# Nanobody recognition of an acidic helix in a gamma-glutamylcyclotransferase family protein

## The site and the starting interface

An aspartate on a helix is the most distinctive residue of this site: it lies in an acidic stretch that offers a binder both charge and hydrogen bonds. The target is a gamma-glutamylcyclotransferase family protein from Flavobacterium, and the sequence used may be one domain of it. The binder is a nanobody, numbered sequentially along its chain. No laboratory measurement informs what follows; the structures and the binding outcomes are all computed predictions.

Target sequence: MEKLFAYASLKNEDHQKDLFGRILEGTPETLVGYILKEIQIEEEFGLVHYPIINETNKTEDTISGMLYEVTKQELNQVDRYEGLHYRRVEVHLQSNQKAWAYSAAI

Starting binder sequence: QVQLQESGGGLVQPGGSLRLSCAASGSIVGRFDFGWYRQPPGKQREWVATIISSGSTIYADSVKGRFAISRDNAKNTVYLQMNDLKPEDTAVYYCNALYGRKASWGQGTQVTVSS

Predicted structure:
């Protein structure tokens, strides 16, 4: 089982059903050293801005989210879903747990 | 399918204030990410603000300090408080709701800032 920190659409249970075929059980968590930003993505009706996080390495910068346990197969599905706009990175949560998160590619 | 309805637009003098509302069908405010966009006359639609499900907010530089996005989960409604309005804020304002890479849009509400 892999640990996944979700801060935006991956927290949505309806989206989890669509993506994984199940609702994930998670716990509230905090990611330190990141700020919330947006990324522009071309969609059917023009550019849409989606949430994304950027690393700052500053301890006062935090992101609230959920920590989930997922299979390696499910993590690969998230990689495909996030595509080229996001990169999977290993992060340390405020609880000192390690997890995967999807962050800006620079 | 999510349906969104904006309201609260109108004619206002420069320096004035308006609050826009985005009422959503279904109980999705608090679970989805929401955004406000605007389309000025003769220009492309531009992003204004986002509120994500955790309640965190992000703003375009042109509106920071003047606009505030918020929500009321119980009323299933997202708001845009617009203060210190300027003629360049004149536009049709749209809200959207994000579900993965799918966006649902409202029909828009006209805001006109004119002396």
């Amino acid at each position: 089982m892999e640990k996944l920190f979700a801060y935006a659409s991956l927290k949505n249970e309806d989206h989890q059903k669509d993506l994984f075929g199940r609702i994930l059980e998670g716990t509230p968590e905090t990611l330190v050293g990141y700020i919330l930003k947006e990324i522009q993505i071309e969609e059917e009706f023009g550019l849409v801005h989606y949430p994304i996080i950027n690393e700052t390495n500053k301890t006062e910068d935090t992101i609230s989210g959920m920590l989930y346990e997922v299979t390696k197969q499910e993590l690969n599905q998230v990689d495909r879903y996030e595509g080229l706009h996001y990169r999977r990175v290993e992060v340390h949560l405020q609880s000192n747990q390690k997890a995967w998160a999807y962050s800006a590619a620079i | 399918q999510v349906q969104l309805q904006e309201s609260g637009g109108g004619l206002v003098q420069p320096g004035g204030s308006l609050r826009l509302s985005c009422a959503a069908s279904g109980s999705i405010v608090g679970r989805f990410d929401f955004g406000w966009y605007r389309q000025p006359p003769g220009k492309q639609r531009e992003w204004v603000a986002t509120i994500i499900s955790s309640g965190s907010t992000i703003y375009a530089d042109s509106v920071k300090g003047r606009f505030a996005i918020s929500r009321d989960n119980a009323k299933n409604t997202v708001y845009l408080q617009m203060n210190d309005l300027k003629p360049e804020d004149t536009a049709v304002y749209y809200c959207n709701a994000l579900y993965g890479r799918k966006a649902s849009w409202g029909q828009g509400t006209q805001v006109t800032v004119s002396s």

The distinctive aspartate is D14 of the target, with E13 beside it and D18 further along. In the starting model, the binder's R31 (CDR1) forms a salt bridge with D14, and its backbone hydrogen-bonds to N12. Y99 (CDR3) hydrogen-bonds to D18 and to the backbone of D14, and packs against D14 and H15.

A less polar surface lies alongside. The binder's I52 and I58 (CDR2) cover L36, P51 and the strand residues K37 and E38, while S53 hydrogen-bonds to K11. In CDR3, L98 packs on Y50, and R101 packs on I41, Y50 and Y81. Framework residues Y37 and R45 reach the target's backbone at H49 and F45, and W47 packs on E38 and H49.

In each round, mutations are made to the template, the best design so far. It is replaced only when a variant is predicted to bind better.

## Round 1: R31->S + I52->V

The R31->S + I52->V mutations, in CDR1 and CDR2, are predicted to make the binder bind the target worse, so the starting design remains the template. S31 keeps the backbone hydrogen bond to N12 but loses the salt bridge with D14, since serine carries no charge. V52 still packs on L36 and P51. D33 gains contacts with A8 and S9, while Y99 loses its bond to the D14 backbone. The lost charge pairing may contribute, but the two mutations are not separated.

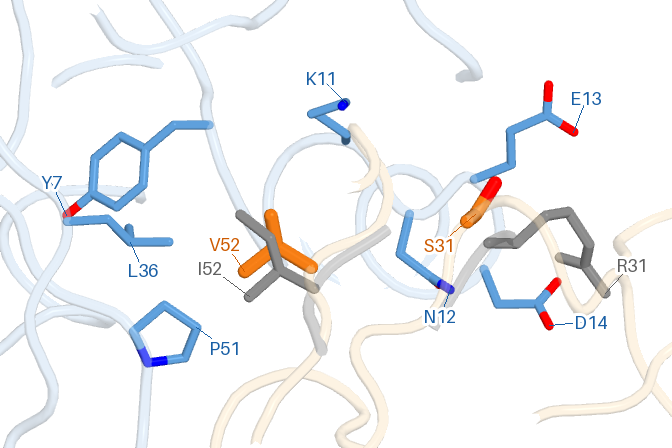
Close-up of R31->S and I52->V, with the old side chains in gray, the new ones in orange and target residues including N12, D14, L36 and P51 in blue. Dashes in these pictures mark polar contacts in a single prediction; the text follows the consensus of the predictions, so the two can differ.

## Round 2: S53->L + Y99->L

The S53->L + Y99->L variant is scored as strongly detrimental to predicted binding, and the template stands. Before the change, S53 hydrogen-bonds to K11, and Y99 bonds to D18 and the D14 backbone. The model of the variant is too uncertain to assign new contacts. A likely reason is that leucine's side chain cannot hydrogen-bond, which leaves polar partners unsatisfied at both positions.

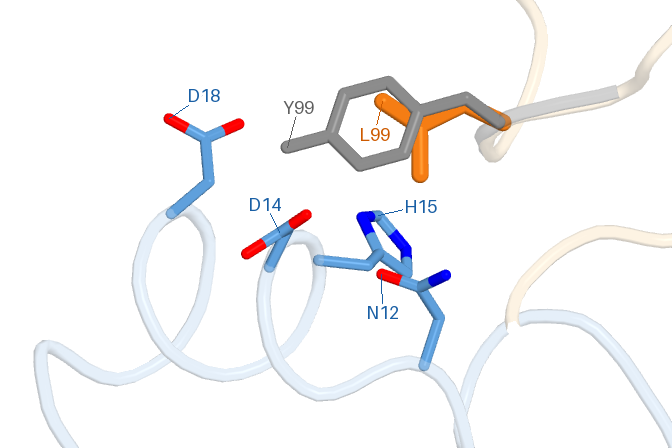
Close-up of Y99->L beside target residues N12, D14, H15 and D18.

## Round 3: Y99->R + A103->V

Predicted binding after Y99->R + A103->V is stronger, and both CDR3 mutations enter the template. Y99 had hydrogen-bonded to D18; R99 forms a salt bridge with it and still packs on D14, though contact with H15 is lost. A103 had no steady contact, whereas V103 packs on V48. Nearby, K102 also pairs with D18, and R101 shifts its backbone hydrogen bond from Y50 to Y81. Positive charge facing an acidic helix is a plausible reason for the gain, with V103 perhaps adding nonpolar contact.

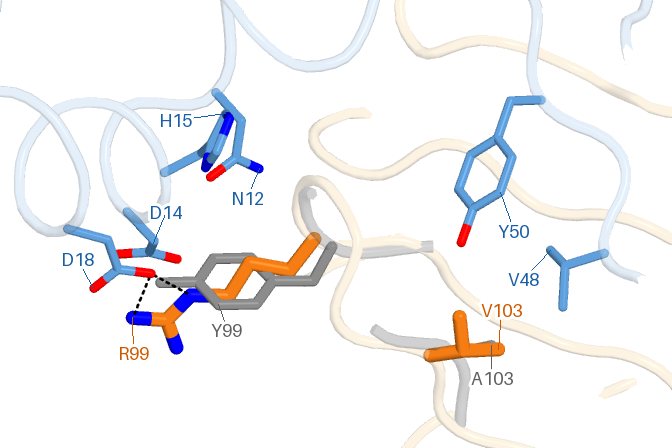
Close-up of Y99->R and A103->V, with target residues including D14, D18 and V48.

## Round 4: L98->Y + R101->L

If the binder undergoes L98->Y + R101->L, its complex with the target is expected to form far less readily, so the template is unchanged. In the template, L98 packs on Y50, while R101 packs on I41, Y50 and Y81, forms a salt bridge with E43 and makes a backbone hydrogen bond to Y81. The variant's interface is not modelled confidently enough to list replacements. Leucine's lack of charge probably matters at position 101, because it cannot pair with E43; the share due to Y98 is unknown.

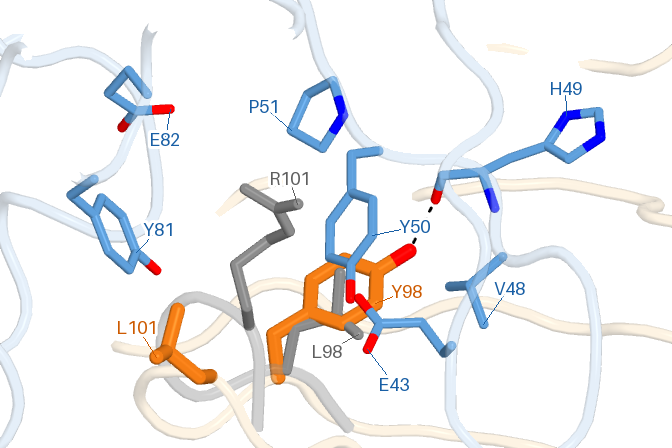
Close-up of L98->Y and R101->L near target residues including E43, Y50 and Y81.

## Round 5: R31->S + I58->L

Introducing R31->S + I58->L is predicted to raise the binder's affinity for the target, and both mutations join the template. As in round 1, the salt bridge between R31 and D14 disappears, but S31 hydrogen-bonds to N12. In CDR2, L58 packs on the same residues as I58 did: L36, K37 and E38. R99 also regains packing on H15. These contacts do not clearly explain the gain, but they show that losing the R31 salt bridge need not be costly when R99 already supplies positive charge nearby.

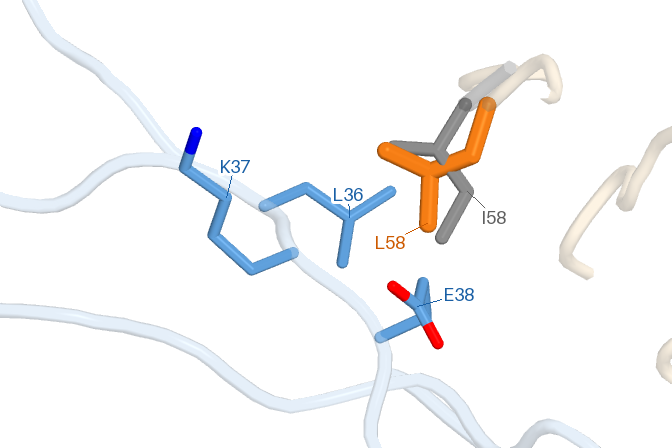
Close-up of I58->L against target residues L36, K37 and E38.

## Round 6: G30->S + F32->L + S56->D

As a variant of the template, G30->S + F32->L + S56->D is predicted to be a stronger binder of the target, and all three mutations are carried forward. None of them makes a substantial new contact. S30, like G30, has no steady partner; L32 grazes N12, where F32 grazed N12 and D14; and D56 touches L36 as lightly as S56 did. The visible gain is at unchanged I28, whose backbone hydrogen-bonds to N12 and whose side chain packs on E13. The contacts do not show which mutation is responsible.

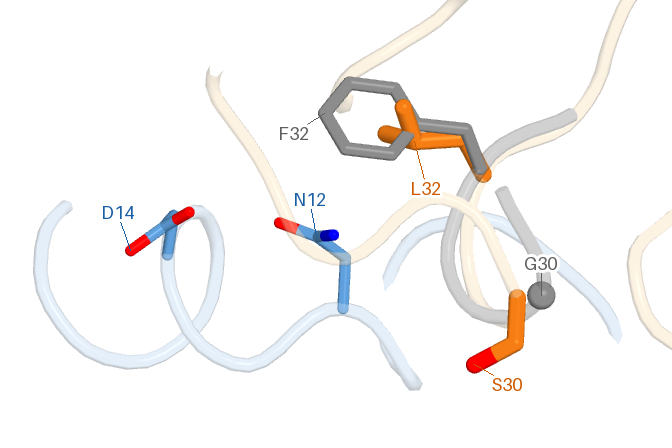
Close-up of G30->S and F32->L near target residues N12 and D14.

## Round 7: G26->K + S27->D + S54->A

The G26->K + S27->D + S54->A mutations are predicted to make the binder bind the target worse, and the template is kept. K26 only brushes D14, as G26 did. S27 had hydrogen-bonded to N12 and D14, while D27 has no steady contact; a negative charge is probably a poor neighbor for D14. A54 packs on S64, but I28 loses its contacts with N12 and E13, and S53 trades its bond to K11 for one to the A8 backbone.

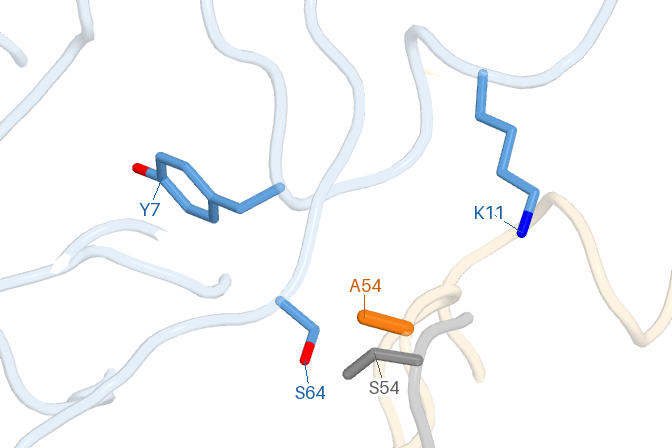
Close-up of S54->A with target residues Y7, K11 and S64.

## Round 8: I28->A + D33->L

The I28->A + D33->L variant is scored as inconsequential for predicted binding, so the template is retained. A28 keeps the backbone hydrogen bond to N12 but gives up packing on E13. D33 had packed on A8 and bonded to the S9 backbone; L33 packs on A8 and P51 instead. S31 also gains a bond to E13, and Y37 and L98 gain contact with V48. The added nonpolar contact may offset the lost polar one.

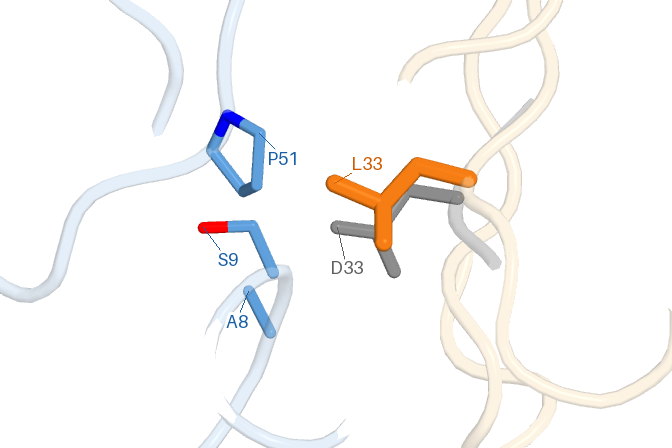
Close-up of D33->L among target residues A8, S9 and P51.

## Round 9: S53->A + R99->W

Predicted binding after S53->A + R99->W is far weaker, and neither mutation is kept. A53 still packs on K11 but loses the hydrogen bond. W99 packs on N12 and D14 but no longer reaches H15 or pairs with D18. I28 also loses its contacts with N12 and E13. A neutral tryptophan cannot replace arginine's charge opposite D18, which probably accounts for part of the loss.

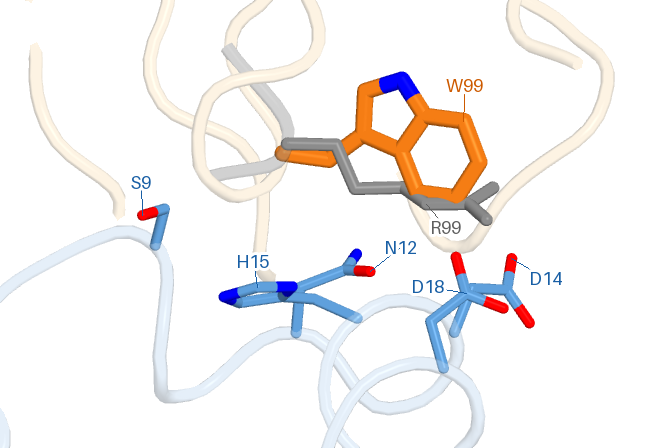
Close-up of R99->W near target residues including N12, D14, H15 and D18.

## Round 10: S31->A + I52->V

If the binder undergoes S31->A + I52->V, its complex with the target is expected to form far less readily, and the template stands. S31 hydrogen-bonds to N12; A31 lacks the hydroxyl and only packs, on K11 and N12. V52 keeps I52's contacts with L36 and P51 and adds A8. D33 loses its bond to the S9 backbone. The missing hydroxyl is a plausible factor, though the size of the drop is not fully explained.

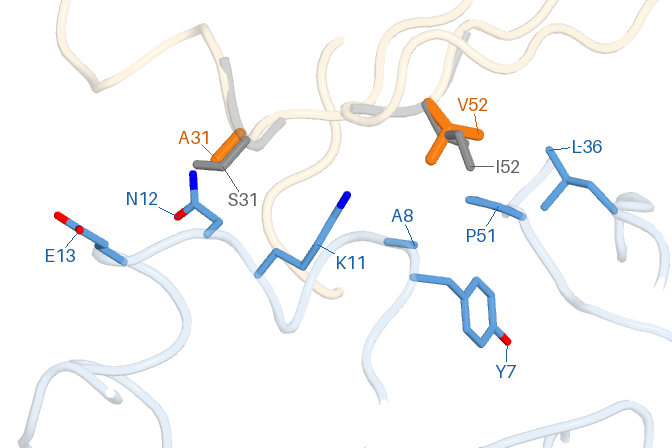
Close-up of S31->A and I52->V, with target residues including K11, N12, L36 and P51.

## Round 11: L98->I + K102->R

Introducing L98->I + K102->R is predicted to lower the binder's affinity for the target, so L98 and K102 remain. I98 still packs on Y50 and adds V48, while R102 preserves the salt bridge with D18. Both mutations are chemically conservative, and the contacts give no reason for the loss.

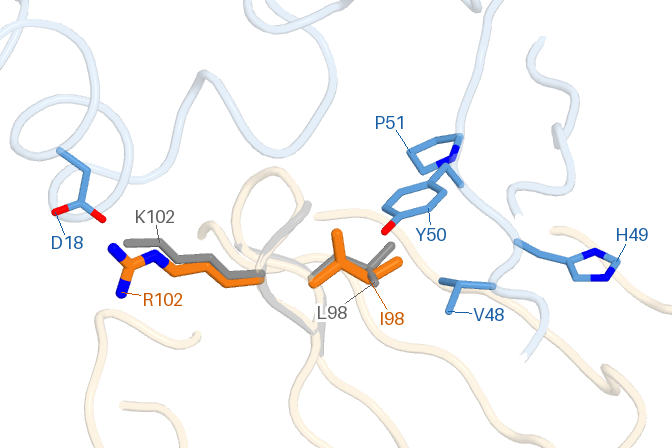
Close-up of L98->I and K102->R, with target residues including D18, V48 and Y50.

## Round 12: D33->T + G100->D

As a variant of the template, D33->T + G100->D is predicted to be a far weaker binder of the target, and it is set aside. T33 packs on P51 but loses D33's contacts with A8 and S9. G100 had made a backbone hydrogen bond to S9; D100 packs on H15 and Y81 instead, with its negative charge close to D18. Repulsion between these like charges is a probable contributor. R99 and R101 also lose contacts with H15 and Y81.

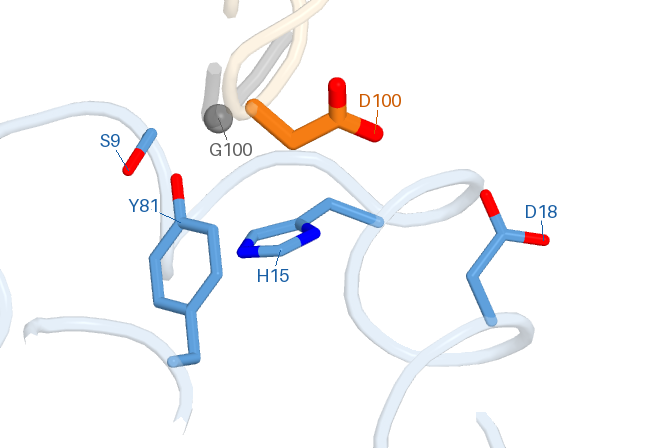
Close-up of G100->D beside target residues S9, H15, D18 and Y81.

## Round 13: S27->F + L58->I

The S27->F + L58->I mutations are predicted to make the binder bind the target worse, and the template is unchanged. F27 cannot hydrogen-bond through its side chain, and S27's bonds to N12 and D14 disappear, a likely part of the cost. I58 packs on L36, K37 and E38 just as L58 does, so its contacts reveal no penalty.

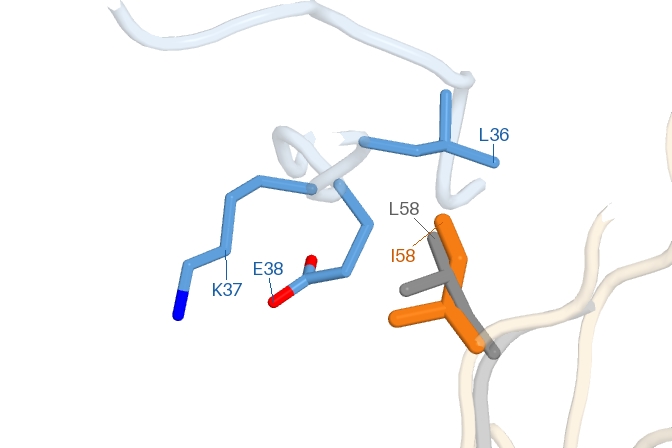
Close-up of L58->I against target residues L36, K37 and E38.

## Round 14: I28->T + S31->L + R99->W

The I28->T + S31->L + R99->W variant is scored as strongly detrimental to predicted binding, and nothing is carried forward. T28 loses I28's contacts with N12 and E13. L31 keeps only a backbone hydrogen bond to N12. W99 packs on D14 and H15 but, as in round 9, cannot form a salt bridge with D18; that lost charge is again a likely contributor.

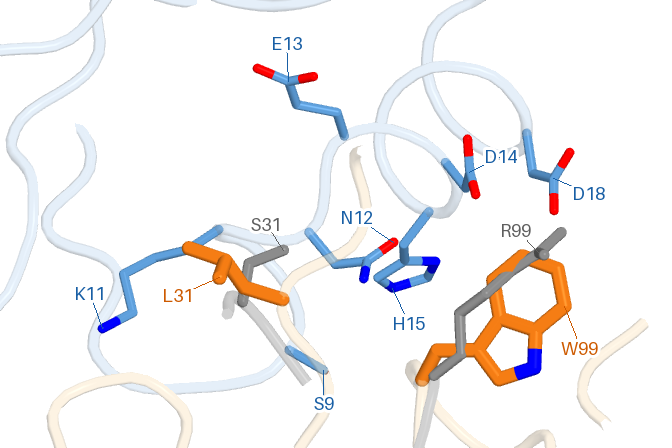
Close-up of S31->L and R99->W, with target residues including N12, D14, H15 and D18.

## Round 15: S31->W + S53->D

Predicted binding after S31->W + S53->D is far weaker, and the template remains in place. W31 barely meets N12, where S31 had hydrogen-bonded and packed. D53 does form a salt bridge with K11, yet this does not rescue the variant. D33 also loses its bond to the S9 backbone. Replacing a small polar serine with a large, mostly nonpolar ring probably suits N12 poorly.

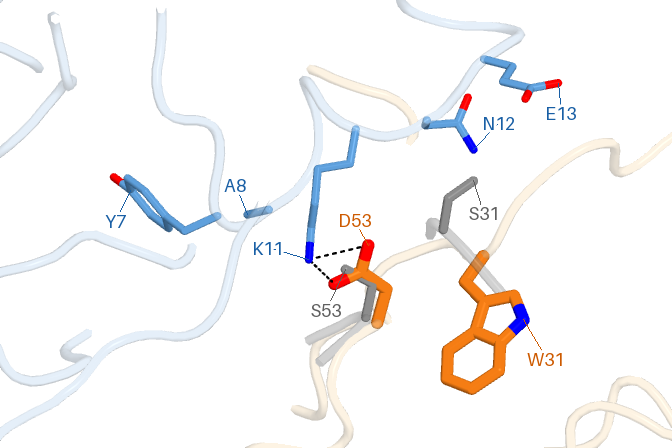
Close-up of S31->W and S53->D near target residues including A8, K11 and N12.

## Round 16: S27->T + L98->N + G100->A

If the binder undergoes S27->T + L98->N + G100->A, its complex with the target is expected to form far less readily, and the template is not replaced. T27 only skims D14. N98 still packs on Y50, but its polar amide is probably a poorer match than leucine there. A100 packs on H15 and Y81 in place of G100's backbone bond to S9. D33, R99 and R101 also lose contacts.

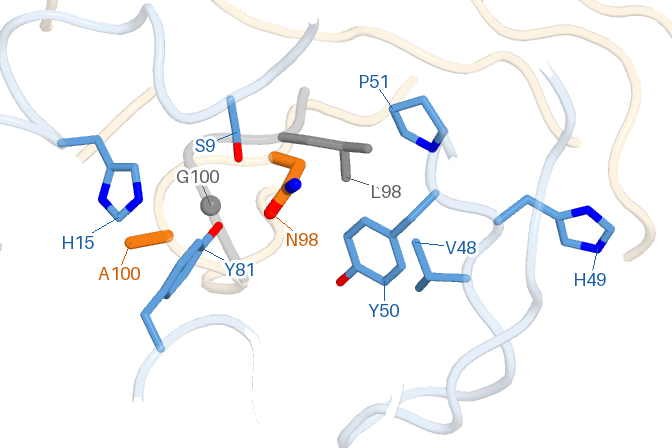
Close-up of L98->N and G100->A, with target residues including S9, H15, Y50 and Y81.

## The final design

The best design overall is the one formed in round 6, combining the mutations of rounds 3, 5 and 6. It is predicted to bind far better than the starting design, through a confidently modelled interface.

Final binder sequence: QVQLQESGGGLVQPGGSLRLSCAASGSIVSSLDFGWYRQPPGKQREWVATIISSGDTLYADSVKGRFAISRDNAKNTVYLQMNDLKPEDTAVYYCNALRGRKVSWGQGTQVTVSS

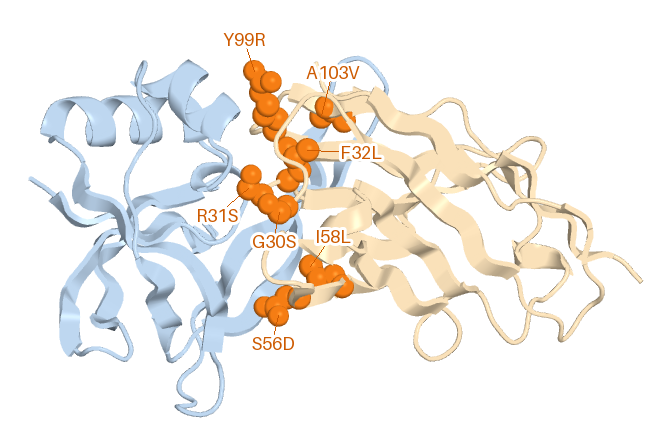
The whole final complex, with the target in pale blue, the binder in pale orange and the side chains that differ from the start as orange spheres.

## What this target wants from a binder

The predictions favor positive charge from CDR3 against the acidic helix. R99 packs along N12, D14 and H15 and pairs with D18, while K102 pairs with D18 too. Designs with leucine or tryptophan at 99 fare far worse, though always alongside other mutations. R101 appears to need both its reach across I41, Y50 and Y81 and its charge for E43. Negative charge near D14 or D18 is best avoided.

CDR1 favors small, polar side chains facing N12: serine at 27 and 31. Every replacement tried for these serines in the later template accompanies a predicted loss. Position 33 looks more tolerant, since leucine there, together with I28->A, leaves predicted binding about the same.

In CDR2, S53 suits K11, and even a salt bridge from aspartate does not improve on it in the pair tested. Nonpolar side chains belong at 52 and 58, over L36 and P51 and along K37 and E38. Leucine at 58 and isoleucine at 52 are the favored choices, but neither is isolated.

L98 serves Y50, and V103 adds contact with V48. Tyrosine, isoleucine and asparagine at 98 all appear in weaker predicted variants. G100 is best left as glycine: both aspartate and alanine coincide with large predicted losses and with the loss of its backbone bond to S9. Because most mutations are tested together, these remain preferences, not proven rules.